Minibinder variants against a Pseudomonadota aminotransferase

Target, an aminotransferase sequence from Pseudomonadota: MITNNSVESTARSGGNLGFDVLVAHDACFTFDQQDFFGTPRSAEDVHAMSLANLHGEYATVLSTAQILQHIAVE

Starting binder, the first reference: SARERIARAAAKAKLLIARFRELAARRGSEELVRALSDLERAVSRHEWDSLVVDPALRPALVAGPNISDAELRRLSRRYGIRRLILFKPLNSPQ

Computed backbone of the complex, before any changes:
């Protein structure tokens, strides 16, 4: 199971189905979590790793400011 | 704190919603303007879900953390949606 499920799940599905997926990293959050082996992980680490799992393969990870600029030129 | 992280993410989500509402208004979609206004209120109450929006703002606004592959295929076939813009307001592990 992916630790940060709803954003990761939707991004993976959208990427696999051929959507151009953008993830607004500063408009997402998670919580402090224990990893599978029992080690506590900070919300910041969980967040960063979830984004790394998506970026470049399933989605383009951008800030809100970058997304707003991106769609302004369209 | 978790409260502060949620508040910062909500503020960013409102910026996206405001821009999408502006684009929907320019395209004359009163239905989307109303749906985006409702979503912004839900974000303010921390009751919001993921937003899936085509940049062309066709009338397919999907809210909720439980978007299935079948739902995505339906949106693509019926509305021609090509782009998903994802943000997650709450309950990522949920």
């Amino acid at each position: 199971m992916i630790t940060n499920n709803s954003v990761e799940s939707t991004a993976r599905s959208g990427g696999n189905l051929g959507f151009d997926v953008l993830v607004a990293h500063d408009a997402c959050f998670t919580f402090d979590q224990q990893d599978f082996f029992g080690t506590p992980r900070s919300a910041e680490d969980v967040h960063a790793m979830s984004l790394a799992n998506l970026h470049g393969e399933y989605a383009t990870v951008l800030s809100t400011a970058q997304i707003l600029q991106h769609i302004a030129v369209e | 704190s978790a409260r502060e992280r949620i508040a910062r993410a909500a503020a960013k989500a409102k910026l996206l919603i405001a821009r999408f509402r502006e684009l929907a208004a320019r395209r004359g979609s009163e239905e989307l303007v109303r749906a985006l206004s409702d979503l912004e209120r839900a974000v303010s109450r921390h009751e919001w879900d993921s937003l899936v929006v085509d940049p062309a703002l066709r009338p397919a606004l999907v809210a909720g953390p439980n978007i299935s592959d079948a739902e995505l295929r339906r949106l693509s076939r019926r509305y021609g949606i090509r782009r998903l813009i994802l943000f997650k307001p709450l309950n990522s592990p949920q």

Nothing here is measured; every structure and outcome is a computed prediction.

1. L86->I + F87->P. Binder strand residue L86 contacts target T10, A11, V21 and V23 and pairs its backbone with target L22 and A24; binder loop residue F87 touches target A27. Engineered into the reference, these edits are predicted to loosen binding greatly. I86 keeps the pairing and trades target V21 for V7, and P87 still touches target A27, but the binder shifts and its K88 leaves target S6 and V7. Proline may distort the strand's exit, though neither edit is isolated.

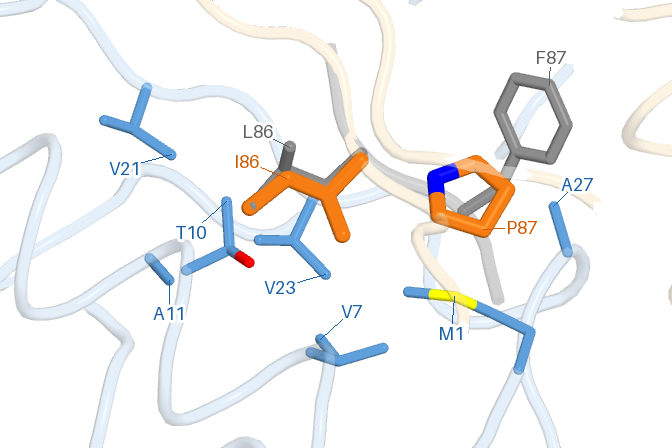
L86->I + F87->P near target V7, V21 and A27, with old side chains gray, new ones orange and target residues blue. Throughout, dashed lines are the polar contacts of just the one model drawn; the text goes by what most predictions agree on, which may be fewer bonds.

2. K12->R. K12, in the binder's first helix, lies against target D26, A27 and T64. Set against the reference, this mutant is predicted to be an equivalent binder. R12 keeps those neighbors and adds a salt bridge to target D26, perhaps offset by the cost of shedding water. The reference stands.

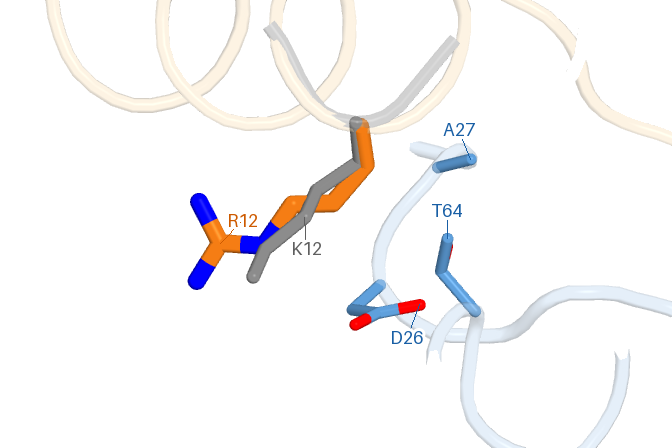
K12->R beside target D26, A27 and T64.

3. R73->M + S92->L. R73, in the binder's third helix, touches target L17; binder loop residue S92 has no steady partner. Put simply, the modelled mutant sticks much as before and is not kept. M73 still meets target L17, and L92 only grazes target N4. The contact at binder position 73 seems to need no charge.

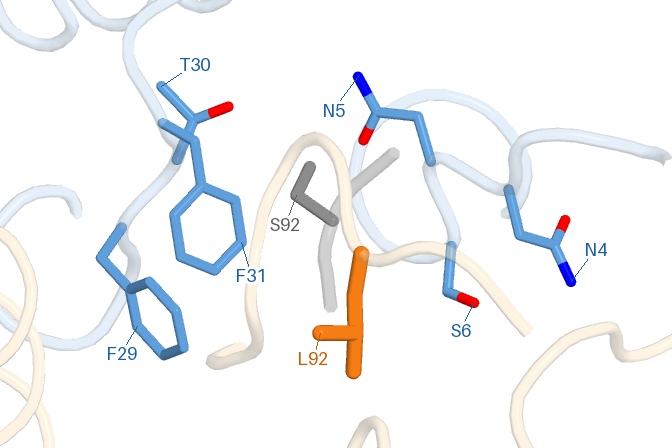
S92->L with target N4, S6 and F29.

4. L86->V + K88->R. Binder L86 sits among target T10, A11, V21 and V23; binder loop residue K88 touches target S6 and V7 and bonds to the backbone of target A27. Flagging this mutant as probably indistinguishable from the reference in predicted binding; it is not kept. V86 retains its backbone pairing, though its side chain reaches only target V7, and R88 hydrogen-bonds to target S6. A smaller hydrophobic residue may suffice while the strands stay paired.

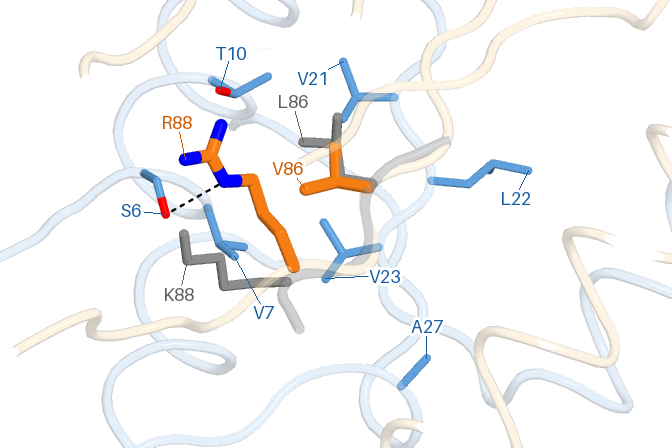
L86->V + K88->R with target S6, V7, V21 and V23.

5. A9->L + F87->Y. A9, in the binder's first helix, rests on target A27 and F29; binder F87 also touches A27. This mutant is expected to bind far less avidly than the reference. It cannot be placed reliably on the target, so new contacts are unknown. Enlarging two residues around target A27 may overcrowd that spot.

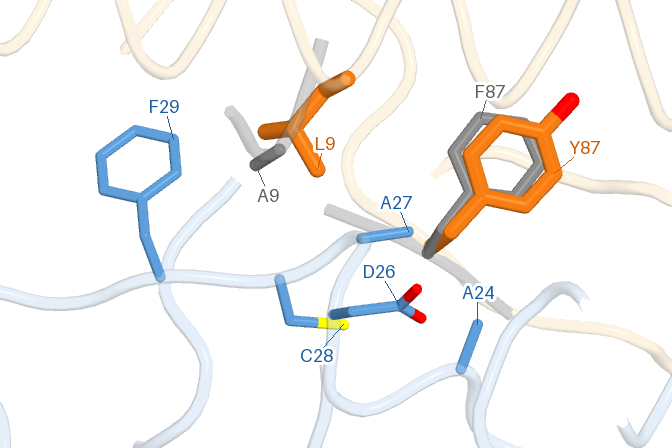
A9->L + F87->Y with target A27, C28 and F29.

6. R82->A + L86->K. Binder R82, just before the strand, makes a backbone bond with target D20; binder L86 occupies its largely nonpolar site. Built into the reference, the pair loosens predicted binding. A82 keeps its bond, but K86, now touching target V7 and hydrogen-bonding to T10, loses its strand pairing as the binder shifts. Charge in a nonpolar site is the likelier cause, although untested alone.

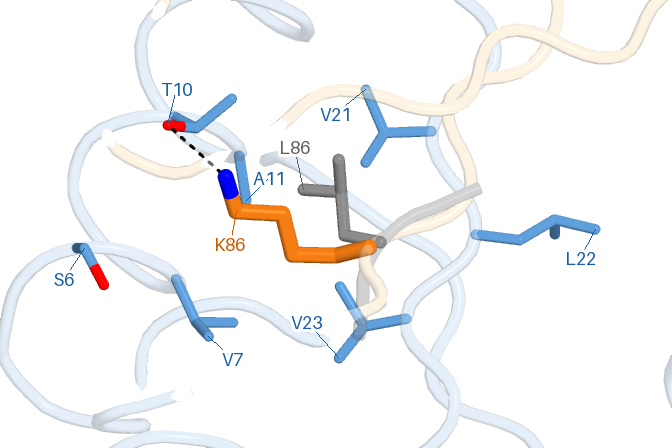
L86->K among target V7, T10, V21 and V23.

7. D69->Y. D69, in the binder's third helix, hydrogen-bonds to target S13. Compared with the reference, the mutant is an equivalent binder in the prediction and is not kept. Y69 leans on target S13 and L17, while binder L72 loses L17. The ring's contacts may merely replace those given up.

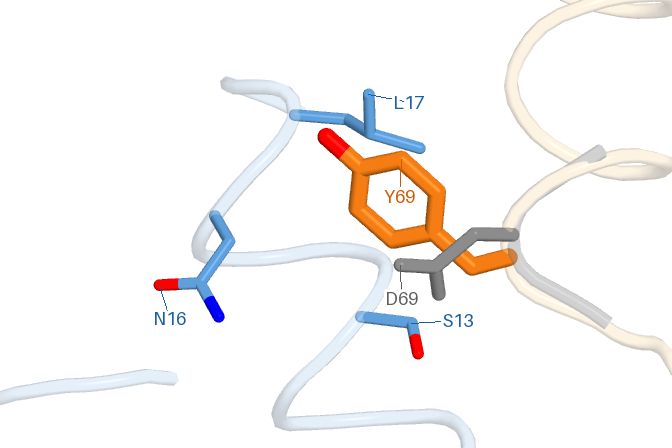
D69->Y beside target S13, N16 and L17.

8. K12->F + K88->G. Binder K12 touches target D26, A27 and T64; binder K88 touches target S6 and V7. In short, the mutant is predicted to stick more tightly, and it becomes the reference. F12 meets target T64, I67 and L68, and G88 keeps its backbone bond to target A27. The binder shifts, bringing its R5 to target C28. The ring may suit that hydrophobic helix face, or glycine may relax the loop; this mutant cannot separate the two.

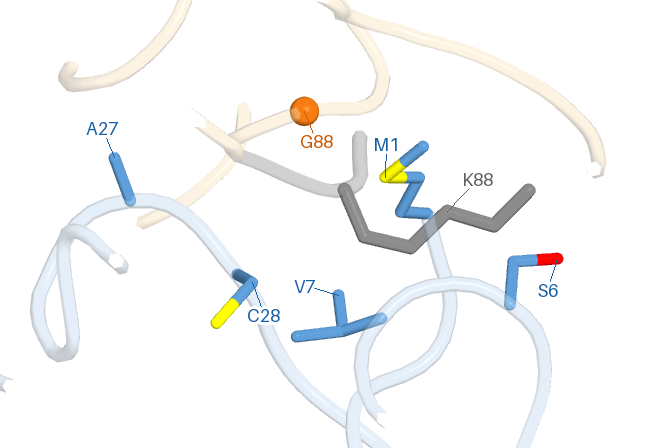
K88->G with target S6, V7, A27 and C28.

9. R82->E. Binder R82 holds target D20 backbone to backbone. Flagging this edit as probably level with the reference in computed affinity; it is not kept. E82 makes the same bond despite the reversed charge, suggesting that the side chain matters little.

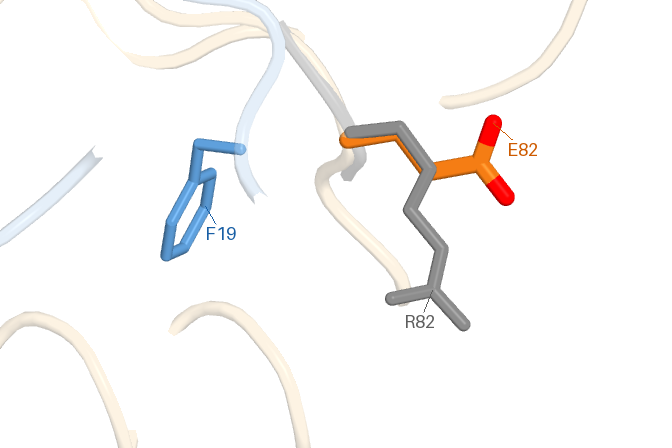
R82->E near target F19.

10. I85->L + P93->F. Binder strand residue I85 touches target I67, and P93, in the binder's tail, touches target F29. The mutant is predicted to bind less avidly than the reference. L85 adds target L22, but F93 finds no steady partner and binder P89 also leaves target F29. Uncovering that aromatic ring may be the cost, though the strand edit could contribute.

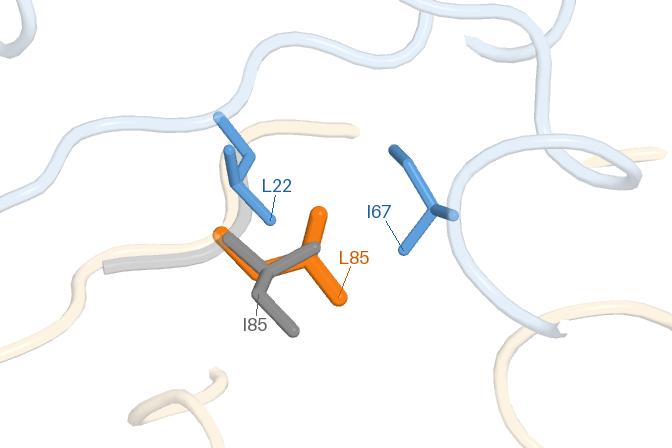
I85->L with target L22 and I67.

11. F12->K + L75->Q. Binder F12 lies on target T64, I67 and L68; L75, in the binder's third helix, has no lasting target contact. Introduced into the reference, these edits tighten predicted binding, and both carry forward. K12 returns to target D26, A27 and T64, and the binder shifts, its R5 bonding to the backbone of target T30. Q75 stays off the target, so any effect is presumably indirect. Phenylalanine at binder position 12 appears dispensable, but neither edit earns sole credit.

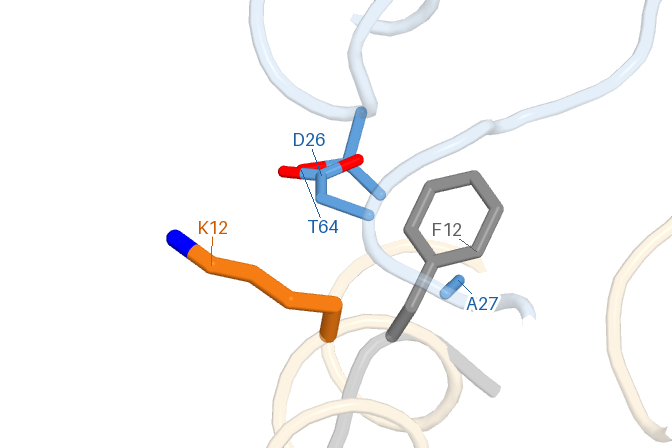
F12->K near target D26, A27 and T64, with the old binder overlaid on the new pose.

12. S68->N + L84->K. Binder loop residue S68 brushes target T3 and N4; binder strand residue L84 rests on target F19 and pairs with target D20 and L22. Set against the reference, the mutant is a weaker predicted binder. N68 still brushes target N4, while K84 keeps its pairing but loses target F19. Binder N91 also loses hydrogen bonds to target E8 and S50. Lysine plausibly covers the aromatic ring poorly, though it is not tested alone.

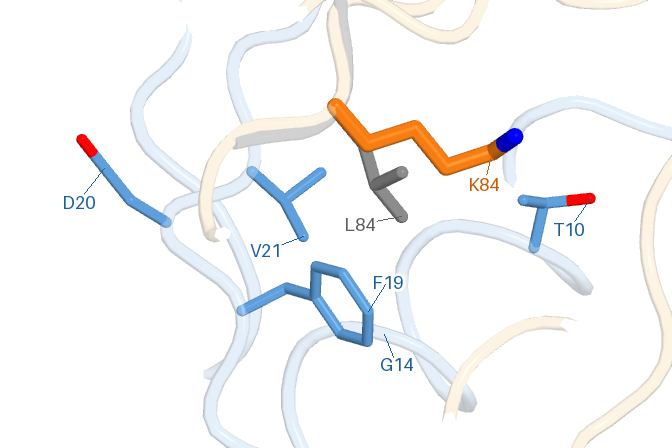
L84->K with target F19, D20 and V21.

13. I67->L + L86->P. Binder loop residue I67 bonds through its backbone to target N4; binder L86 pairs with target L22 and A24. Put simply, the modelled mutant sticks far less tightly than the reference. The binder shifts, its L67 loses steady contact, and P86 keeps its side-chain neighbors but neither backbone partner. Proline has no amide hydrogen and fits poorly within a strand, so broken pairing is the likely main cause.

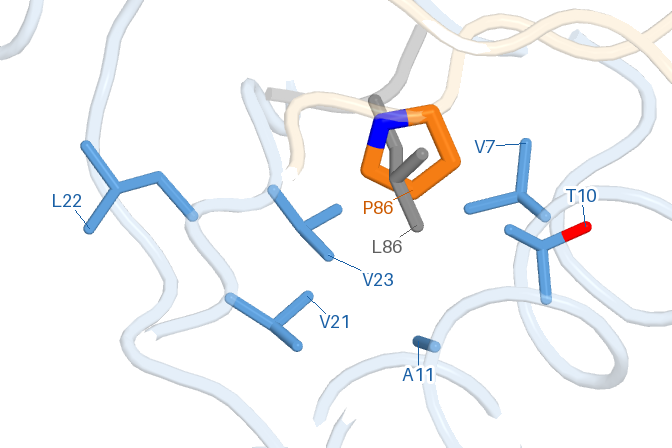
L86->P among target V7, V21, L22 and V23.

14. P59->T. P59, in the binder's second strand, makes no steady target contact. Flagging this edit as far tighter than the reference in the prediction; the mutant becomes the new reference. T59 also stays off the target. Elsewhere, binder I67 switches its backbone bond from target N4 to T10, and binder D69 loses target N4 but gains L17. These exchanges do not clearly explain so large a gain. Threonine favors strands and may improve the binder's own fold.

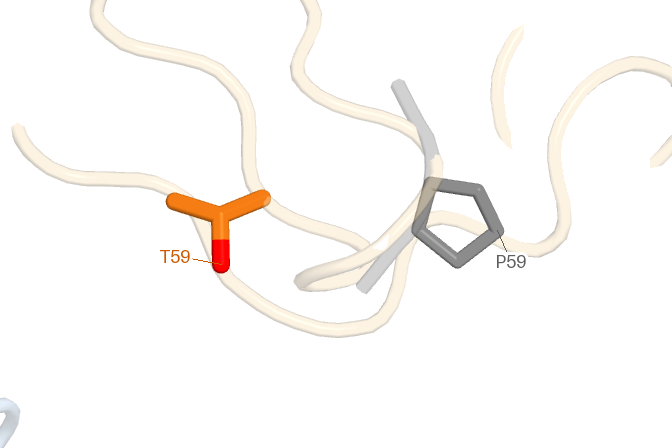
P59->T, with the old binder overlaid on the new pose and no target residue near enough to draw.

15. N66->P. Binder loop residue N66 touches target N4 and N5 and hydrogen-bonds to target N4 and S6. The mutant is expected to bind about as well as the reference, which stands. P66 lies against all three without the hydrogen bonds. A stiffer loop may compensate for their loss.

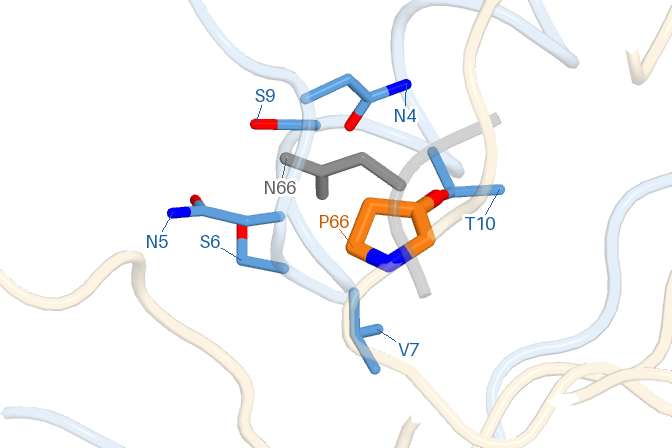
N66->P beside target N4, N5 and S6.

16. L84->I + S92->P. Binder L84 covers target F19, while binder S92 skims target N4, N5 and S6. Engineered into the reference, the pair preserves predicted binding and is not kept. I84 retains target F19 and the strand pairing, and P92 settles on target N5 and S6. Gains and losses may cancel, since binder N91 gives up its bond to target Q33.

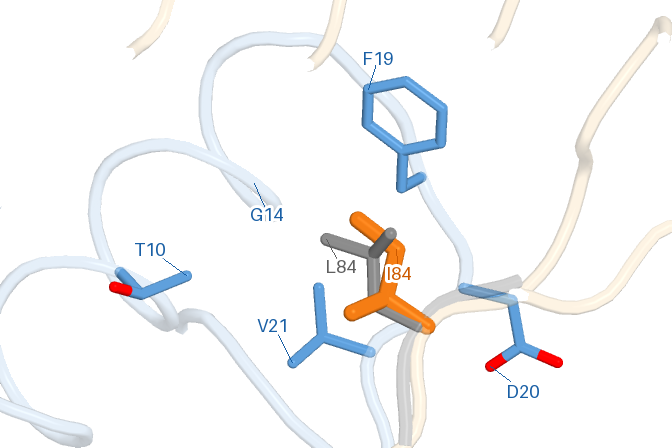
L84->I with target G14, F19 and V21.

17. L84->I. Binder L84 rests on target F19 and pairs with target D20 and L22. Against the reference, this single mutant is computed to be an equivalent binder and is not kept. I84 makes the same contacts, suggesting that either branched hydrophobic side chain serves here.

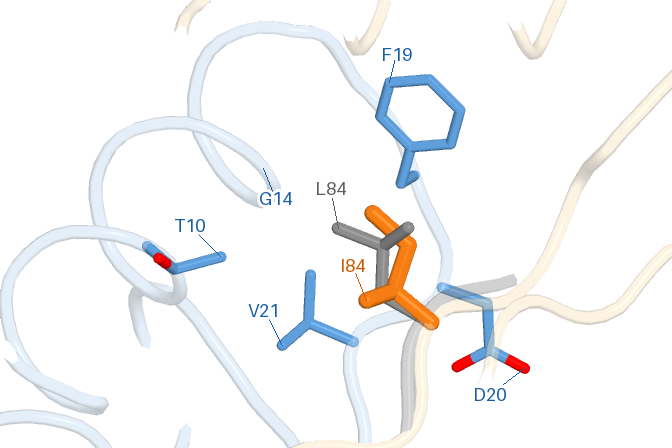
L84->I near target T10, F19 and D20.

The best design is mutant 14, which differs from the start by P59->T + L75->Q + K88->G. It is predicted to bind far better than the start, with a confidently modelled interface.

Final sequence: SARERIARAAAKAKLLIARFRELAARRGSEELVRALSDLERAVSRHEWDSLVVDPALRTALVAGPNISDAELRRQSRRYGIRRLILFGPLNSPQ

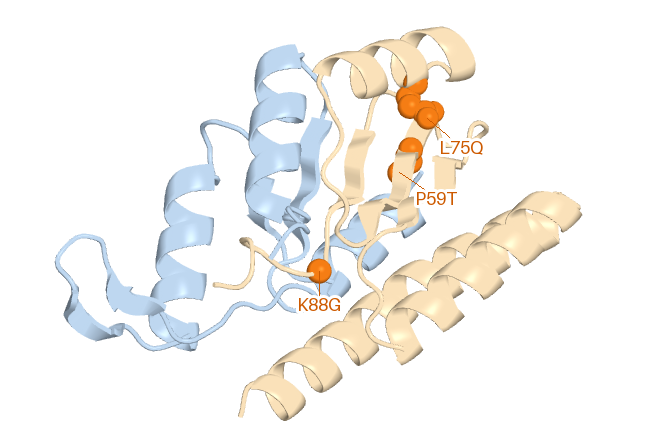
The final complex, with the target pale blue, the binder pale orange and side chains that differ from the start as orange spheres.

The predictions favor a binder whose residues 82 to 86 pair backbones with target D20, L22 and A24. Binder position 84 suits leucine or isoleucine against target F19. Position 86 suits a hydrophobic side chain, with leucine retained and valine tolerated alongside K88->R, while position 82 accepts either charge. Mutants with lysine at binder position 84 or 86 fare worse, and those with proline at 86 or 87 far worse, though each carries a second edit.

Around that strand, the favored design lays binder I6 and a small A9 on target F29, binder L16 and F20 on the target helix from T64 to I71, and binder L72 on target L17 and F19. Binder position 12 takes lysine or arginine beside target D26. Enlarging binder positions 9 and 87 together is disfavored, as is I85->L + P93->F. Glycine at binder position 88 accompanies a tail that engages target V7, E8 and F29 through backbone bonds and sets binder L90 against target H47, S50 and L51. Away from the interface, the predictions strongly favor threonine over proline at binder position 59, probably because a more regular strand supports the binding surface.